# Minibinder variants against the White bream virus cap methyltransferase

The target was the mRNA cap 0 methyltransferase domain of replicase polyprotein 1ab from White bream virus. The site combined helical surface with neighboring loops, and the binder was an 87-residue minibinder.

Target sequence: THASVLSAYTASYKTTAIKSIADNAVVLDIGYGKGNDGPRYAVRPLTVTGIDTAARMLAIADQNKPENVTLVKQGFFTHITKTSNTYTHVIAFNSLHYPLASSHPDTLVQRLPTCPANILIPCHHLLEGIQTPTYSVVKDEDMWCVKVTKNEFIESSYNYDVFVKALESKYHVTIGSLLDCVEKPSTRSITPTLWTAMRNFVNNDQEMQRILSGYITFNLTPL

Starting binder sequence: MKKLEEALKELEEKIKTTDSEADRRIYESFKSFAEEILSNNYSAEEVEERFESFAEELAKAFPNSRTANIAFINLGDALDEVLKELE

The predicted pose of the binder on its target:
């Protein structure tokens, strides 16, 4: 149930964020994945470039790719160095924490296009003690890390406070979380009645509120 | 429809094991709905319409029930797979 509600609230933010993109925007979607956002892009007058390093995910995304989406198998730093596109909007849903774990946040933020952006990212210290079948958040040598249950691999987390300060140096930053979402997602199976039930569940479940509060939304406009 | 079949099996187990008659009635309602979808060749539009009607009836019969809300959320997950397969 918690996973289903998290997925629905994530889709709620994605729905709101993509609706807010200006018509005729040239969009960079960082971490496009298997293309769950394709239908949301398809109905908008946008030109979208979706990047991801995972060939398997992009192969799935390509099967139902909208005409207004181009897929590129590249990580962010490689892409932004090589691209000739001038992006007017950036989307990054559950993706930037990976490059942020391996580079200083100032380096990443300097390379982000100077344009409006919507970012969804976990704040790992707010998710301490949350366990799923696939991962948990632990503290290792003064850093928050993600422990992957399947192979017990420990992945470094990024420095959240430094990332926020880096963003504030370049953008007007509006910070929220998935808990703030109110719009019914565009997902076909999530009817108005089901959405109401999910919101009632969240209103009465402190663990779910804690989980949703740990997924941070950044809505950015250039300074 | 694999998630819907799995959901049906879970509902059958909950019906057998719950100590709450109110909860049992809730699970039986969801089981009946799942069986109807599995036993018929409804279109995606028909599945959506029937799910919405079922949800409205449940809200009237079991207002403010946490058990009903959880079962409803879980059924929605299973039906998402069904709707994608019927597209």
């Amino acid at each position: 149930t918690h996973a289903s509600v998290l997925s629905a609230y994530t889709a709620s933010y994605k729905t709101t964020a993509i609706k807010s993109i200006a018509d005729n925007a040239v969009v960079l979607d960082i971490g496009y994945g298997k293309g769950n956002d394709g239908p949301r892009y398809a109905v908008r007058p946008l030109t979208v470039t979706g990047i991801d390093t995972a060939a398997r995910m992009l192969a799935i995304a390509d099967q139902n790719k909208p005409e207004n989406v181009t897929l590129v198998k590249q990580g962010f730093f490689t892409h932004i160095t090589k691209t000739s596109n001038t992006y007017t909007h950036v989307i990054a849903f559950n993706s930037l924490h990976y490059p942020l774990a391996s580079s200083h946040p100032d380096t990443l933020v300097q390379r982000l296009p100077t344009c409006p952006a919507n970012i969804l990212i976990p704040c790992h210290h707010l998710l301490e003690g949350i366990q799923t079948p696939t991962y948990s958040v632990v503290k290792d040598e003064d850093m928050w890390c993600v422990k992957v249950t399947k192979n017990e691999f420990i992945e470094s987390s990024y420095n959240y406070d430094v990332f926020v300060k880096a963003l504030e140096s370049k953008y007007h930053v509006t910070i929220g979380s998935l808990l703030d979402c109110v719009e019914k997602p565009s997902t076909r199976s999530i009817t108005p009645t089901l959405w109401t039930a999910m919101r009632n569940f969240v209103n009465n479940d402190q663990e779910m509120q804690r989980i949703l509060s740990g997924y941070i939304t950044f809505n950015l406009t250039p300074l | 429809m694999k998630k819907l079949e799995e959901a049906l099996k879970e509902l059958e187990e909950k019906i057998k094991t719950t100590d709450s008659e109110a909860d049992r009635r809730i699970y039986e309602s969801f089981k009946s709905f799942a069986e109807e979808i599995l036993s018929n060749n409804y279109s995606a539009e028909e599945v959506e319409e029937r799910f919405e009607s079922f949800a409205e009836e449940l809200a009237k019969a079991f207002p403010n029930s946490r058990t009903a809300n959880i079962a409803f959320i879980n059924l929605g997950d299973a039906l998402d797979e069904v709707l994608k397969e019927l597209e």

All structures here were modeled, so every effect on binding should be read as a prediction, not a measurement. Each candidate added mutations to the reference, meaning the best binder so far, and was compared with it. Residues belong to the binder unless marked as the target's.

## Binder helices 3 and 4 and the C-terminus

The first candidate changed Ala55 to Leu in helix 3 and the terminal Glu87 to Leu, and predicted binding was reduced. Neither it nor the starting design could be placed reliably on the target, so contacts offered no explanation.

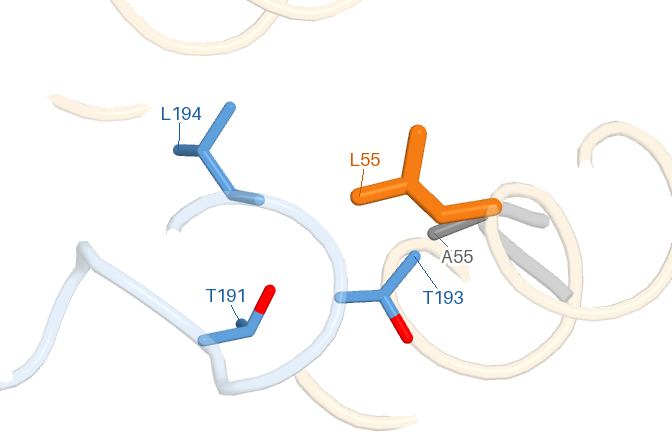
Ala55 to Leu with target Thr191, Thr193 and Leu194; close-ups show the old side chain in gray, the new in orange and target residues in blue. Here and below, any dashes link polar atoms that lie close in one sampled model; some don't hold up in repeat predictions, and the text doesn't count them.

Glu48 to Gln in helix 3, with Asp77 to Gln in helix 4, was inferior by the score. Two negative charges were removed, and the binder's position remained uncertain.

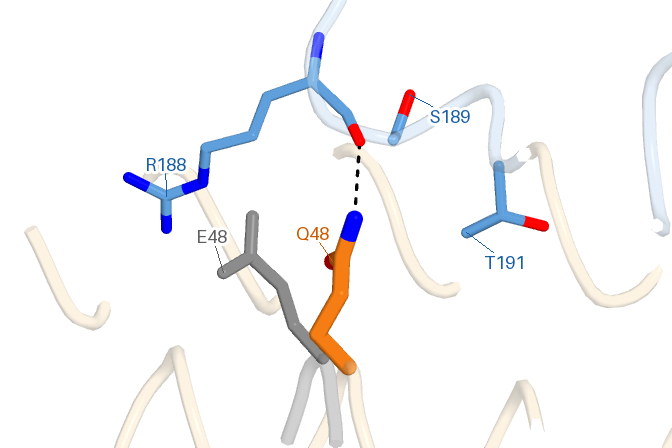
Glu48 to Gln with target Arg188, Ser189 and Thr191.

Ile73 to Leu and Leu79 to Gln, both in helix 4, reduced predicted binding. No dependable complex emerged, though replacing a leucine with polar glutamine may have disturbed the binder's own packing.

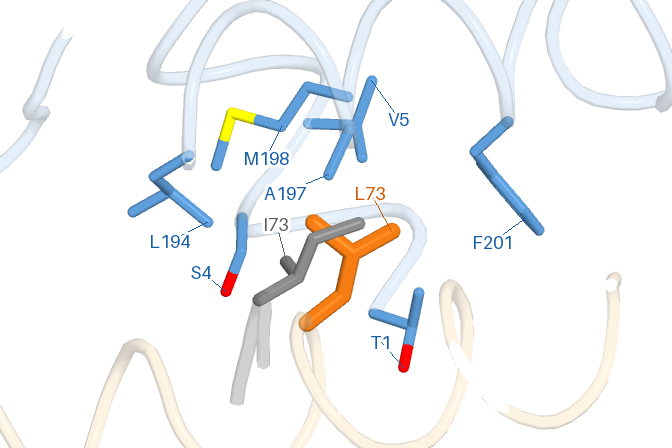
Ile73 to Leu with target Leu194, Ala197, Met198 and Phe201.

With Phe51 to Asn in helix 3 and Glu87 to Gln, predicted binding was again reduced. An aromatic ring and a charge were lost together, and the placement was too doubtful to implicate either.

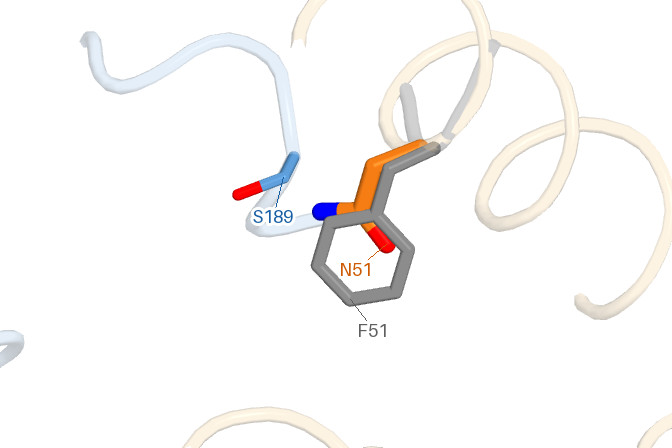
Phe51 to Asn with target Ser189, the old binder superimposed on the new pose.

Changing Ile70 to Gln and Leu83 to Thr gave a candidate inferior by the score. Helix 4 became more polar, still without a trustworthy binding mode, and the starting design remained the reference.

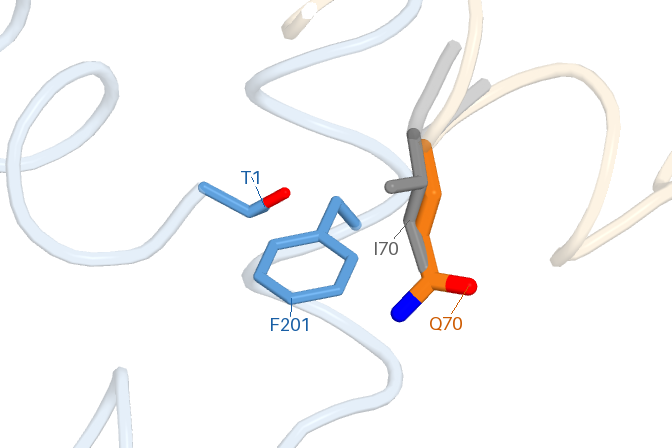
Ile70 to Gln with target Thr1 and Phe201.

Glu56 to Gln in helix 3, with Asp80 to Lys in helix 4, improved predicted binding. The binder now had a well-defined position, with Lys80 against target Ser189 and Gln56 grazing target Thr193. Removing two acids may have eased unfavorable electrostatics, although neither mutation was tested alone. Both were carried forward.

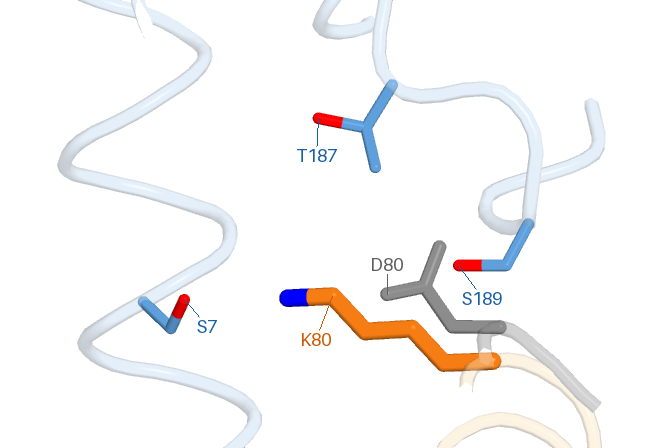
Asp80 to Lys with target Ser7, Thr187 and Ser189.

## The target surface from Arg188 to Phe201

Ser65 to Asn in a loop and Asn69 to Asp in helix 4 left predicted binding essentially unchanged. Position 65 had no lasting contact either way, and Asp69 rested on target Ala197 as Asn69 had. Phe72 gained packing on target Thr193 and Leu194, perhaps offsetting contacts lost by Glu45, Phe51 and Glu52. The reference was kept.

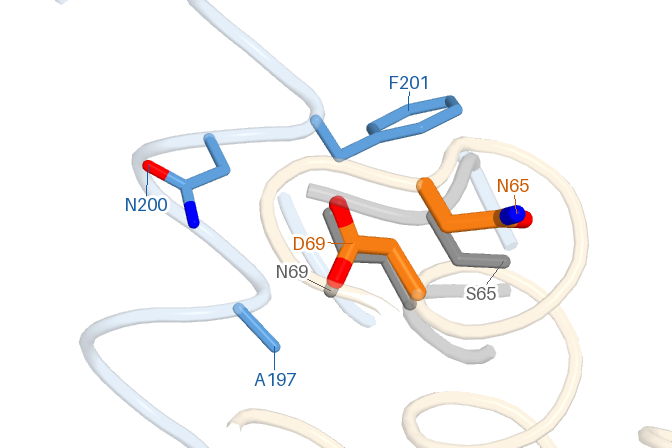
Asn69 to Asp and Ser65 to Asn with target Ala197, Asn200 and Phe201.

Glu48 to Asn with Asn74 to Ser was about level by the score and was not adopted. The salt bridges from Glu48 and Glu45 to target Arg188 disappeared, as did the hydrogen bond from Asn74 in helix 4 to target Thr1. These polar links apparently added little, possibly because water competes for them.

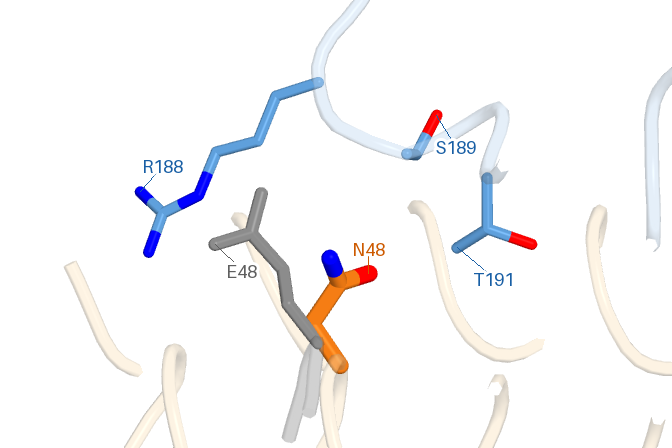
Glu48 to Asn with target Arg188, Ser189 and Thr191.

Pairing Lys2 to Ser with Asn69 to Asp left predicted binding about unchanged, and the reference stood. Position 2, in helix 1, never engaged the target steadily, while Asp69 again lay on target Ala197. Amide and acid seemed interchangeable there.

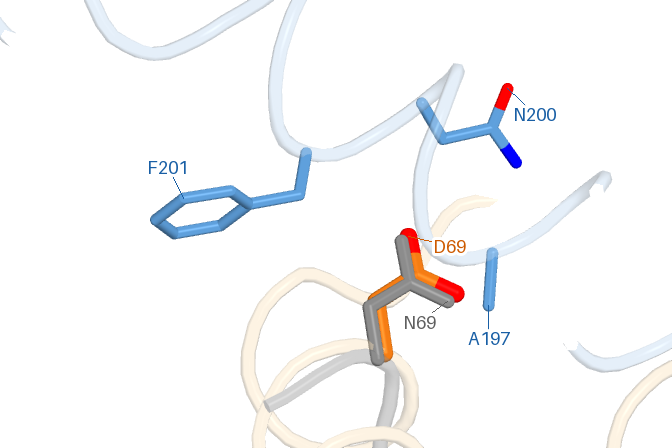
Asn69 to Asp with target Ala197, Asn200 and Phe201.

Gln56 to Thr with Ile70 to Tyr sharply reduced predicted binding, and both were dropped. Gln56 had brushed target Thr193 and Ile70 had leaned on target Phe201, but this candidate could not be placed reliably. Tyrosine may have been too bulky, or β-branched threonine may have unsettled helix 3.

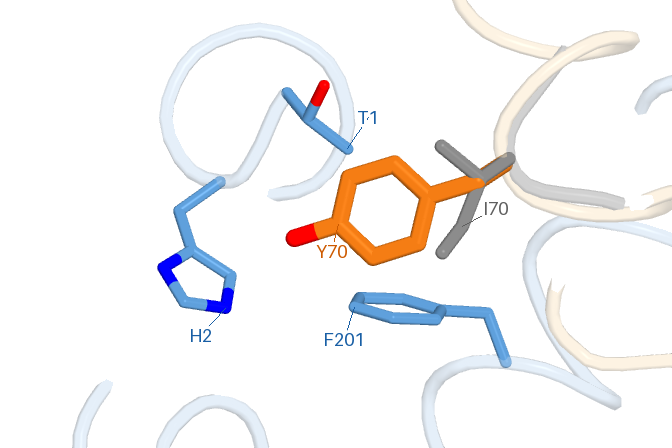
Ile70 to Tyr with target Thr1, His2 and Phe201.

## Binder helix 4 and the target's nonpolar patch

Asn69 to Phe together with Phe72 to Leu greatly improved predicted binding. Where Asn69 had reached only target Ala197, Phe69 also covered target Met198 and Phe201, and position 72 shifted from target Ala197 to Leu194. Burying this nonpolar patch probably outweighed the lost salt bridges from Glu45 to target Arg188 and from Arg66 to target Asp205. This candidate became the reference.

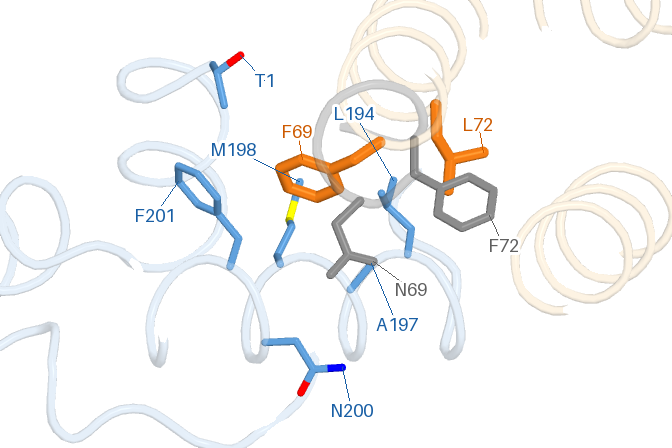
Asn69 to Phe and Phe72 to Leu with target Leu194, Ala197, Met198 and Phe201.

A candidate carrying Gly76 to Trp and Lys80 to Gln was far inferior by the score. Both original residues had only skimmed target Ser189. Both replacements hydrogen-bonded to it, and Trp76 also reached target Ser4, Ile190, Leu194 and Met198. However, Phe51, Glu52 and Leu83 lost packing on target Thr191, Pro192 and Arg188, respectively, suggesting that the large ring displaced other parts of the interface.

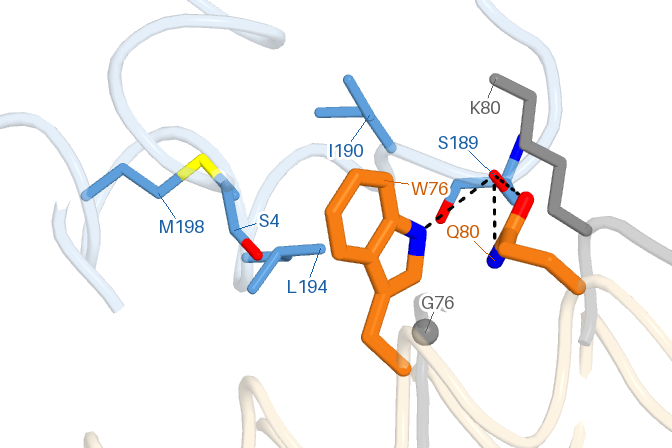
Gly76 to Trp and Lys80 to Gln with target Ser4, Ser189, Ile190, Leu194 and Met198.

Gln56 to Asn and Phe69 to Leu strongly reduced predicted binding. Leu69 kept target Ala197 and Phe201 but exchanged Met198 for Asn200. The shorter Asn56 scarcely reached target Thr193, against which Gln56 had packed in the reference. Either loss could have contributed.

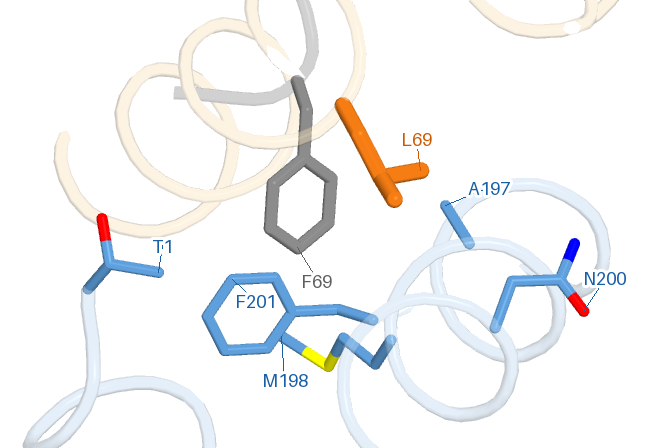
Phe69 to Leu with target Ala197, Met198, Asn200 and Phe201.

Ser53 to Asp with Phe69 to Asp was inferior by the score. Position 53 in helix 3 made no stable contact before or after, whereas Asp69 retained only target Ala197. Losing the ring's cover over target Met198 and Phe201 was the likelier cause.

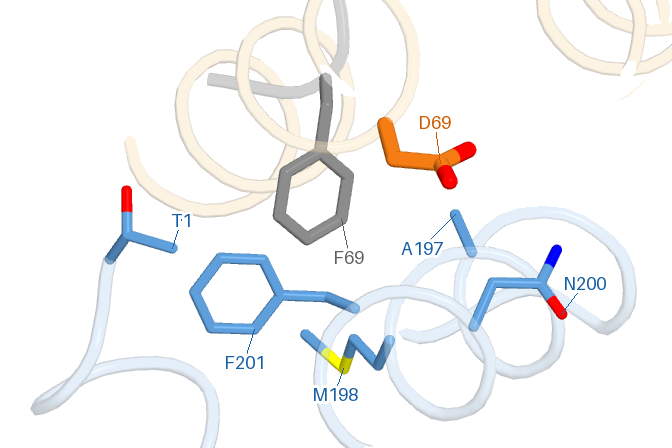
Phe69 to Asp with target Ala197, Met198 and Phe201.

When Phe69 to Asp came with Glu87 to Asp, predicted binding was also reduced. Position 69 lost the same packing, and Asp87 kept a salt bridge to target Arg188 without lying against it. Arg66 regained its bridge to target Asp205, as in the preceding three candidates, apparently without compensating. None of the four replaced the reference.

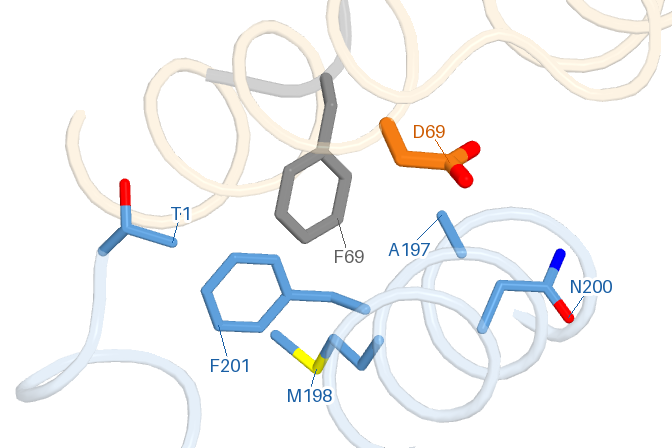
Phe69 to Asp with target Thr1, Ala197, Met198 and Phe201.

## The target loop at Arg188 and Ser189

Glu45 to Asp in helix 3 and Leu83 to Tyr in helix 4 slightly improved predicted binding. Asp45 formed a salt bridge with target Arg188, which Glu45 had hardly reached. Tyr83 lay on target Arg188 and Ser189 as leucine had, perhaps offering arginine a better, flatter surface. Either could explain the small gain, and both entered the reference.

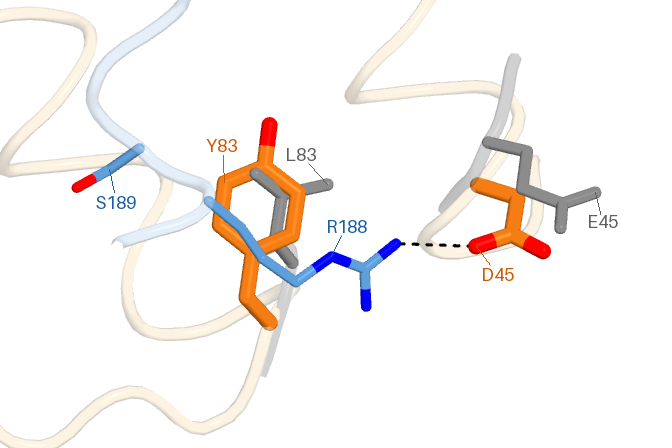
Leu83 to Tyr and Glu45 to Asp with target Arg188 and Ser189.

After Ala59 to Thr and Gly76 to Ala, predicted binding was effectively unchanged, and neither was kept. Position 59 in helix 3 still only grazed target Thr193. Ala76 settled against target Ser189 while Lys80 lost that packing, possibly an even trade.

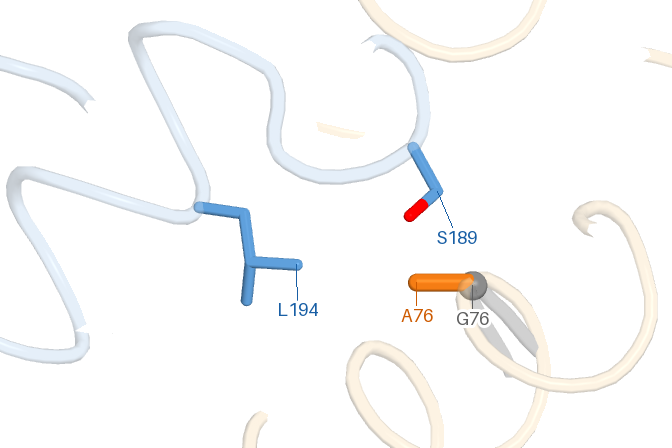
Gly76 to Ala with target Ser189 and Leu194.

## The whole interface

The best design was far superior to the start by the score. It carried Glu45 to Asp, Glu56 to Gln, Asn69 to Phe, Phe72 to Leu, Asp80 to Lys and Leu83 to Tyr.

Final binder sequence: MKKLEEALKELEEKIKTTDSEADRRIYESFKSFAEEILSNNYSADEVEERFESFAQELAKAFPNSRTAFIALINLGDALKEVYKELE

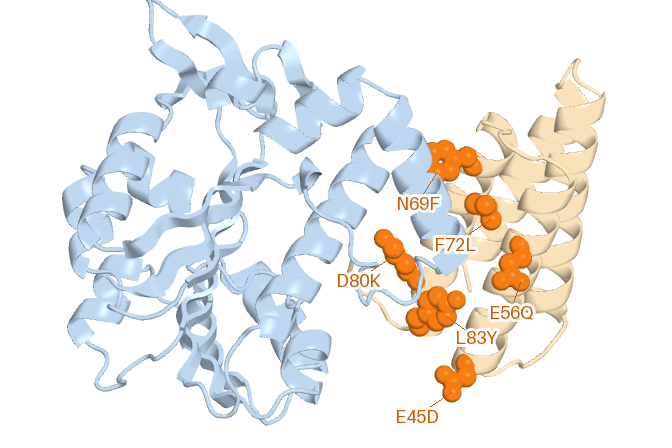
The final complex, with the target pale blue, the binder pale orange and side chains that differ from the start as orange spheres.

The predictions favored nonpolar cover for target Leu194, Ala197, Met198 and Phe201, supplied by aromatic Phe69 with Ile73 beside it. Phe69 arrived with Leu72 and was never tested alone, but every candidate that replaced it had reduced predicted binding. In helix 3, Phe51, Glu52 and Ala55 covered target Thr191 to Thr193, with Glu52 providing hydrogen bonds.

Around target Arg188 and Ser189, the favored design placed acids at positions 45 and 48, lysine at 80 and tyrosine at 83, although the salt bridges appeared less important than the nonpolar patch. At the tail, Glu85 hydrogen-bonded to that loop, Leu86 rested on target Lys34, Gly35 and Ile60, and Glu87 paired with target Arg40.

On evidence from paired mutations only, the predictions favored keeping glutamine at 56 and a small residue at 76. They argued against leucine or aspartate in place of Phe69, and against bulky aromatics at 70 or 76, even where the larger side chain added contacts.